Engineer: The target is a Bsp6I family type II restriction endonuclease from the DPANN group, possibly a single domain of it: MKIIWARVNVNGNSIYAQITHKEEKDKELLNKLYFEWKKLNENIKKISTRGINLPEAISENAFCLFFESVFRVVRLQKGKCSYDCVDNKTGKRIQIKASSVKSDLTSFGPKSEWDDLYFLDFSKGDGTFLIYKIEKEWIYNHKVNRQQTFEEQQKQSRRPRFSIIKEIINPRKLKPVKICKL

The starting minibinder is: SEWLRRKVAAMPPSQRLPYAEAVQDELSAFTTAHTDVKEPIEDRLDELDDATGGGSPGVAAAQRQAKAAFDRVENRFNPVNDVVLELIEQAKQ

The predicted pose of the binder on its target:
């Protein structure tokens, strides 16, 4: 994969962004990087109570690999980027969240904005990941604690943090929209 | 931009893709270097604007001048990069 500057479609507007351009060897590269991370994480957990989170560069590029029109955005030429990927065909801004364990704890920025949200479940541990499409209203209306919704925490410039698997996916018996393997 | 199209068209077909990719690498390096300078300057000016409550005419003027300078650079590079990307796509066909 190669990081380049190119035009992308965001909500019908052609803007310049630094994106990851996809190449034929990208699946092999991501497979290698995933298992190198996995081995390192297993070893770190032998000497620490905490491992290493699956790098966003691996999970976000893994998503883009299996959606032809979707590109990871490294940064915008103009303005700050609040999303992870763009679907160049639809112009949708895409947020990616991922976990390597079923006991996920997902964090959002206080200014995160997206049109589509996907959650990637890598917990099988063999490079397989389940892709769930998460509706925006399920997140924004979600009670992060007994007194506050996600939206209320964002208005207070807080970082909402909760389990998407436990609190969004499982209660709705949500099915993955796609199952992929690196 | 038309000069670059003519130069590539005058090349043997086997040389077109490597040449266009080399030009892409140079333009991407320039755009990256430009952005690496721009972001800290914009971030620092935003910090000063916040510290003055948005009311400093001097900070506002500096923000406008920086934006104009950065836009001018981007307006020179972006059309050339558009042509280069088009030529790469054509050379792959």
């Amino acid at each position: 994969m190669k990081i380049i500057w190119a035009r992308v479609n965001v909500n019908g507007n052609s803007i310049y962004a630094q994106i990851t351009h996809k190449e034929e060897k990208d699946k092999e590269l991501l497979n290698k990087l995933y298992f190198e991370w996995k081995k390192l994480n297993e070893n770190i957990k032998k000497i620490s109570t905490r491992g290493i989170n699956l790098p966003e560069a691996i999970s976000e590029n893994a998503f883009c690999l299996f959606f032809e029109s979707v590109f990871r955005v490294v940064r915008l030429q103009k303005g700050k980027c609040s999303y992870d990927c763009v679907d160049n065909k639809t112009g949708k801004r895409i947020q990616i969240k991922a976990s390597s364990v079923k006991s996920d704890l997902t964090s959002f920025g206080p200014k995160s904005e997206w049109d589509d949200l996907y959650f990637l479940d890598f917990s099988k541990g063999d490079g397989t990941f389940l892709i769930y499409k998460i509706e925006k209203e399920w997140i924004y209306n979600h009670k992060v604690n007994r007194q506050q919704t996600f939206e209320e925490q964002q208005k207070q410039s807080r970082r909402p943090r909760f389990s998407i698997i436990k609190e969004i996916i499982n209660p709705r018996k949500l099915k993955p929209v796609k199952i992929c393997k690196l | 931009s038309e000069w670059l199209r003519r130069k590539v068209a005058a090349m043997p077909p086997s040389q077109r893709l490597p040449y266009a990719e080399a030009v892409q690498d140079e333009l991407s390096a320039f755009t990256t270097a430009h952005t690496d300078v721009k972001e800290p300057i914009e971030d620092r000016l935003d910090e000063l604007d916040d510290a003055t409550g948005g009311g400093s005419p001097g900070v506002a003027a500096a923000q406008r001048q920086a934006k104009a300078a950065f836009d001018r650079v981007e307006n020179r590079f972006n059309p050339v990069n558009d042509v280069v990307l088009e030529l790469i796509e054509q050379a792959k066909q």

Analyst: All structures and binding effects discussed here are computed predictions, not laboratory measurements.

Engineer: Any binding penalty from p.Ser28Asn, in the binder's helix 2?

Analyst: None; it's a predicted bonus, and this becomes the parent. Ser28 only grazes target Ile4 and Trp5. Asn28 rests against Ile4 and hydrogen-bonds to the Trp5 backbone, so the amide's extra reach probably suits this strand. Binder Asn81 and Asp82 also gain hydrogen bonds to target Tyr16.

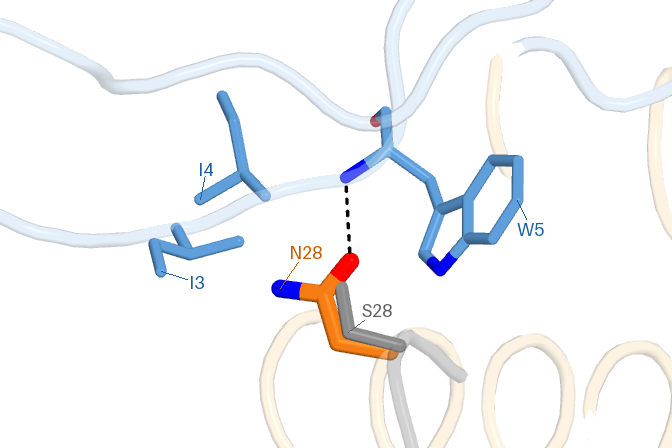
Close-up of p.Ser28Asn, with the old side chain gray, the new one orange, and target Ile3, Ile4 and Trp5 blue. Throughout, dashed lines are the polar contacts of just the one model drawn; a bond that most other predictions lack is treated as absent in the text.

Engineer: Is binding diminished by p.Asn81Ala, in helix 3?

Analyst: Yes, diminished in the prediction, so the parent stays. Asn81 hydrogen-bonds to the target's Trp5 backbone and to Tyr16, which it also lies against. Alanine's methyl group cannot make those bonds and hardly reaches Tyr16, which likely explains the loss.

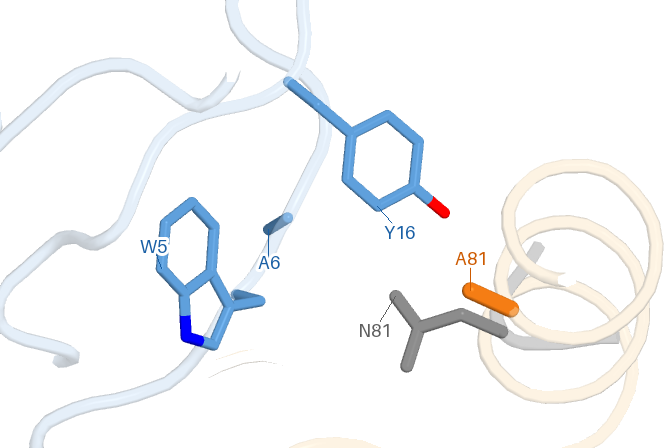
Close-up of p.Asn81Ala with target Trp5, Ala6 and Tyr16.

Engineer: Should p.Asp36Gln, in helix 2, keep, gain or lose binding?

Analyst: It is likely to lose a great deal, and is dropped. Asp36 forms a salt bridge with target Arg75, whereas neutral glutamine finds no lasting contact. A short, negatively charged side chain appears important here.

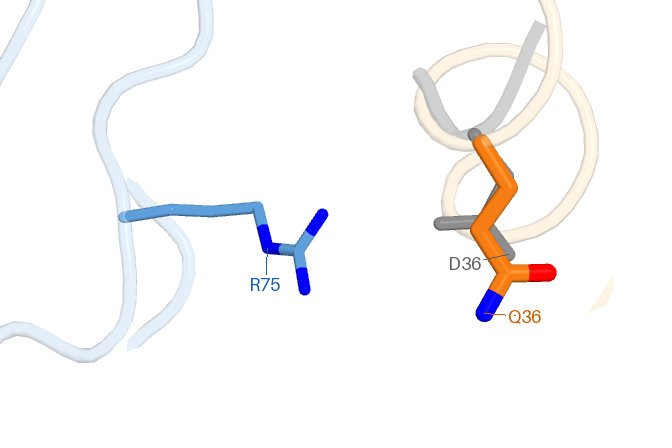
Close-up of p.Asp36Gln with target Arg75.

Engineer: Any penalty from p.Glu39Leu, a turn further along?

Analyst: None predicted, and no bonus either, so Glu39 stays. It also pairs with target Arg75, which leucine merely brushes. Salt bridges to the same arginine apparently need not matter equally.

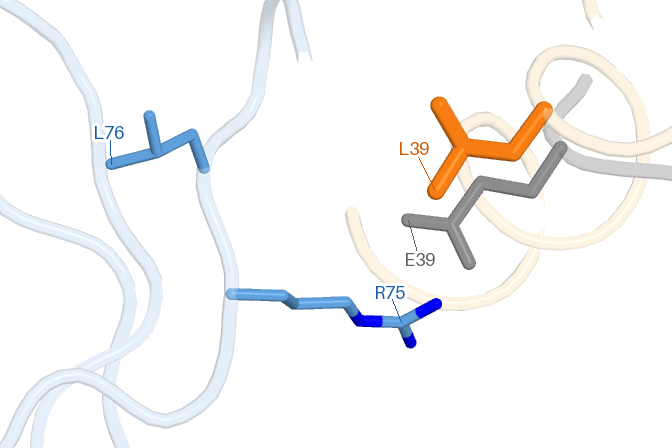
Close-up of p.Glu39Leu with target Arg75 and Leu76.

Engineer: Does p.Thr35Gln, in helix 2, diminish binding?

Analyst: No; predicted binding is enhanced, making this the new parent. Thr35 sits against target Trp5 and Arg75. Gln35 sits against Trp5 and Gln77 and hydrogen-bonds to the Gln77 backbone. The longer amide's new bond may explain the gain, even though binder Lys38 now lies near the like-charged target Lys78.

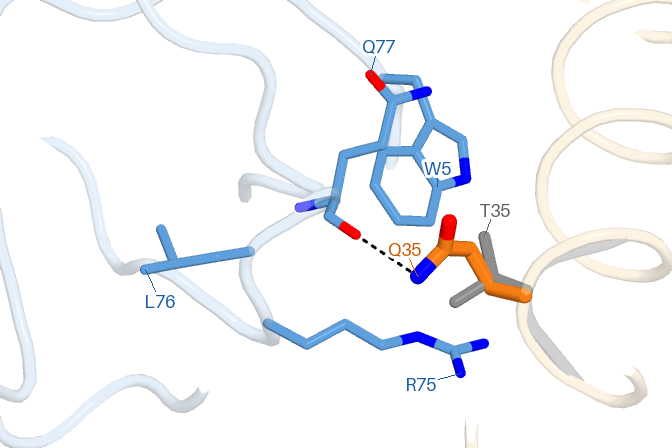
Close-up of p.Thr35Gln with target Trp5, Arg75, Leu76 and Gln77.

Engineer: Is p.Asp71Ser, in helix 3, expected to keep, gain or lose binding?

Analyst: Likely to keep it, and the parent is unchanged. A salt bridge with target Lys78 becomes a hydrogen bond, suggesting that a neutral polar partner is enough here.

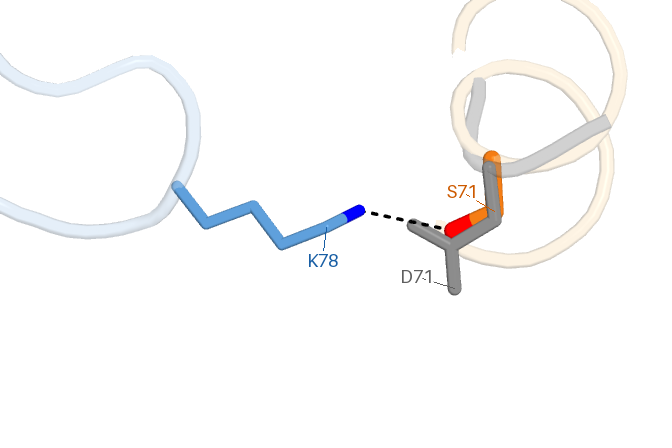
Close-up of p.Asp71Ser with target Lys78.

Engineer: Any binding cost to p.Asn78Asp, in the same helix?

Analyst: No computed cost or benefit, so Asn78 remains. Both residues lean on target Tyr16, make a backbone hydrogen bond with it, and hydrogen-bond to target Gln77. Their shapes are similar, and the added charge seems to bring nothing.

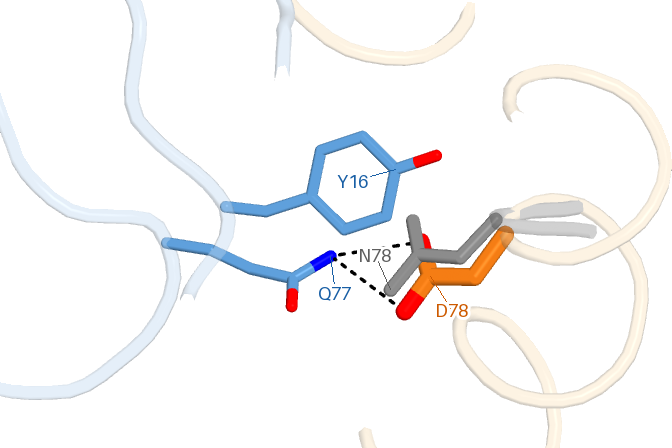
Close-up of p.Asn78Asp with target Tyr16 and Gln77.

Engineer: Is binding diminished in the p.Asp71Asn variant?

Analyst: No, it is modelled as undiminished, with no gain to displace the parent. Like serine, asparagine replaces the salt bridge to target Lys78 with a hydrogen bond, again implying that this charge is dispensable.

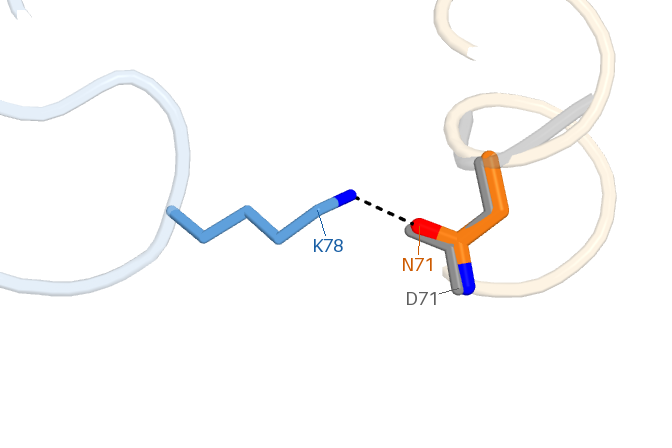
Close-up of p.Asp71Asn with target Lys78.

Engineer: Would p.Thr32Ala, in helix 2, keep, gain or lose binding?

Analyst: A large loss is expected, so Thr32 stays. Its hydroxyl hydrogen-bonds to target Trp5, while alanine only skims Trp5 and Arg75. Binder Asp82 also loses its backbone hydrogen bond with target Tyr16. These losses seem to outweigh a new bond from binder Gln35 to the target's Leu76 backbone and the separation of binder Lys38 from target Lys78.

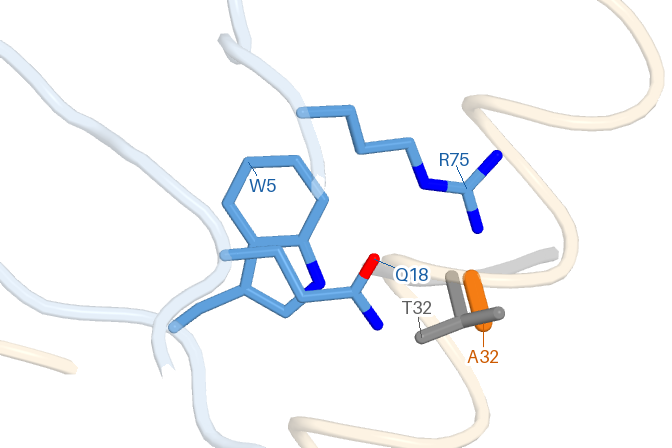
Close-up of p.Thr32Ala with target Trp5, Gln18 and Arg75.

Engineer: Any penalty from the neighbouring mutation, p.Thr31Met?

Analyst: None; the prediction is a bonus, and it joins the parent. Both residues contact target Trp5, but long, flexible, nonpolar methionine may fit the indole ring better. The benefit could also be indirect: binder Phe77 now meets Trp5, and binder Thr32 gains a hydrogen bond to target Gln18.

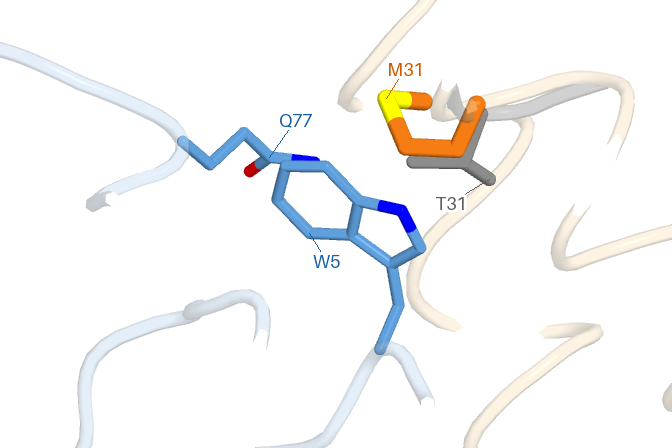
Close-up of p.Thr31Met with target Trp5 and Gln77.

Engineer: Is binding weakened by p.Gln24Met, earlier in helix 2?

Analyst: No, predicted binding is about level, and the parent stands. A hydrogen bond to target Lys2 gives way to packing against Lys2 and Ile4, while binder Phe77 picks up contact with target Tyr16. It looks like an even trade.

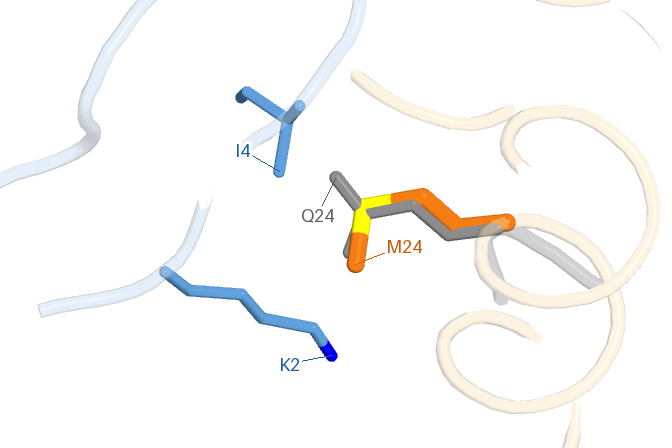
Close-up of p.Gln24Met with target Lys2 and Ile4.

Engineer: What is expected of p.Asn78Gln, in helix 3: binding kept, gained or lost?

Analyst: Likely kept, and the mutation is not carried forward. Glutamine reproduces asparagine's contacts with target Tyr16 and Gln77. Together with the aspartate trial, this suggests some latitude in both length and charge.

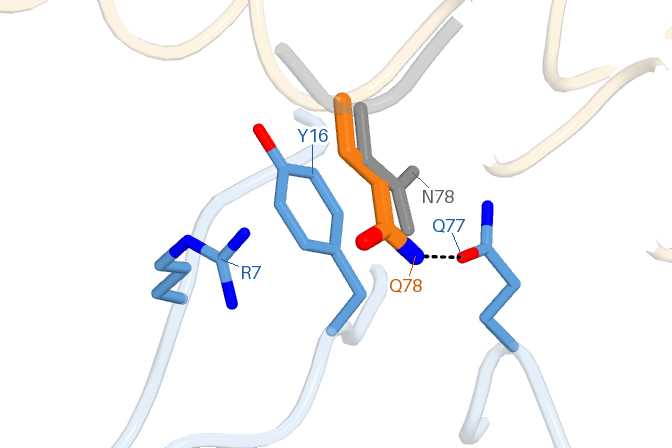
Close-up of p.Asn78Gln with target Arg7, Tyr16 and Gln77.

Engineer: Any penalty from p.Asp25Trp, in helix 2?

Analyst: None predicted, and no bonus, so Asp25 is retained. Its salt bridge with target Lys2 disappears, and tryptophan makes no stable contact in return. That bridge probably contributes little.

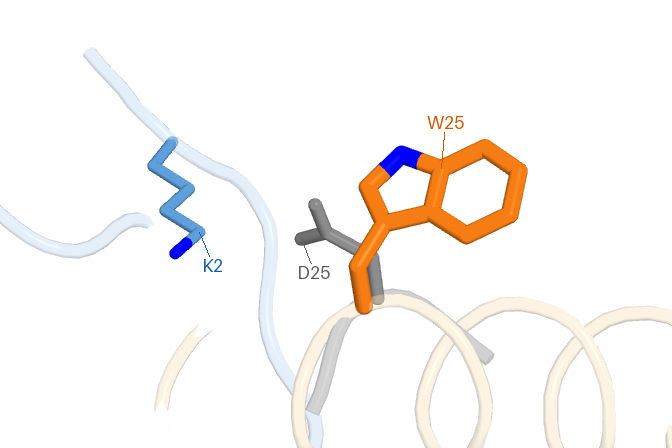
Close-up of p.Asp25Trp with target Lys2.

Engineer: Is binding diminished by p.Asp43Glu, further along that helix?

Analyst: No, it is computed to be much the same, leaving the parent in place. Asp43 pairs with target Lys80, whereas the longer glutamate holds no steady contact despite its equal charge. This bridge also seems optional.

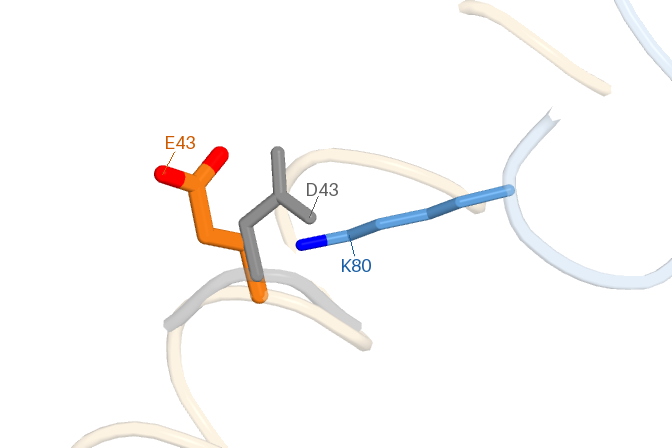
Close-up of p.Asp43Glu with target Lys80.

Engineer: Should p.Glu74His, in helix 3, keep, gain or lose binding?

Analyst: Likely to keep it, so Glu74 stays. Glutamate lies against target Gln77 and forms a salt bridge with target Lys78. Histidine rests against both, perhaps making up for the lost charge pair.

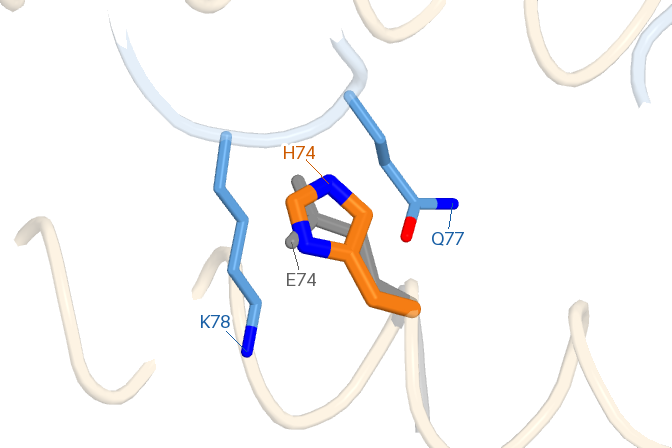
Close-up of p.Glu74His with target Gln77 and Lys78.

Engineer: Which design is best overall?

Analyst: The one carrying p.Ser28Asn + p.Thr31Met + p.Thr35Gln. It fares far better than the start in the predictions, and its interface is modelled with confidence. Its sequence is: SEWLRRKVAAMPPSQRLPYAEAVQDELNAFMTAHQDVKEPIEDRLDELDDATGGGSPGVAAAQRQAKAAFDRVENRFNPVNDVVLELIEQAKQ

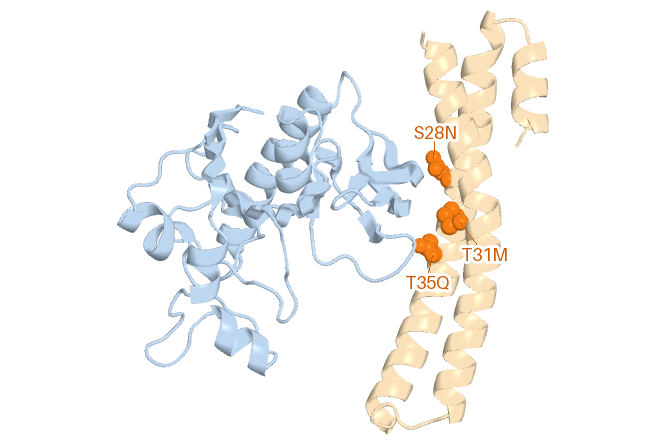
The whole final complex, with the target pale blue, the binder pale orange and the side chains that differ from the start as orange spheres.

Engineer: What does this target want from a binder?

Analyst: The predictions favor a close fit around target Trp5, with hydrogen bonds to the nearby backbone. On the binder, that means the amides Asn28, Gln35 and Asn81, nonpolar Met31 against the tryptophan, and the hydroxyl of Thr32. They also favor acidic Asp36 facing target Arg75.

They argue against alanine at binder position 81, and most strongly against alanine at 32 or glutamine at 36. Binder positions 24, 25, 39, 43, 71, 74 and 78 tolerate the mutations tried, each taken singly, without improving. Of the salt bridges probed, only the one from Asp36 appears critical to predicted binding.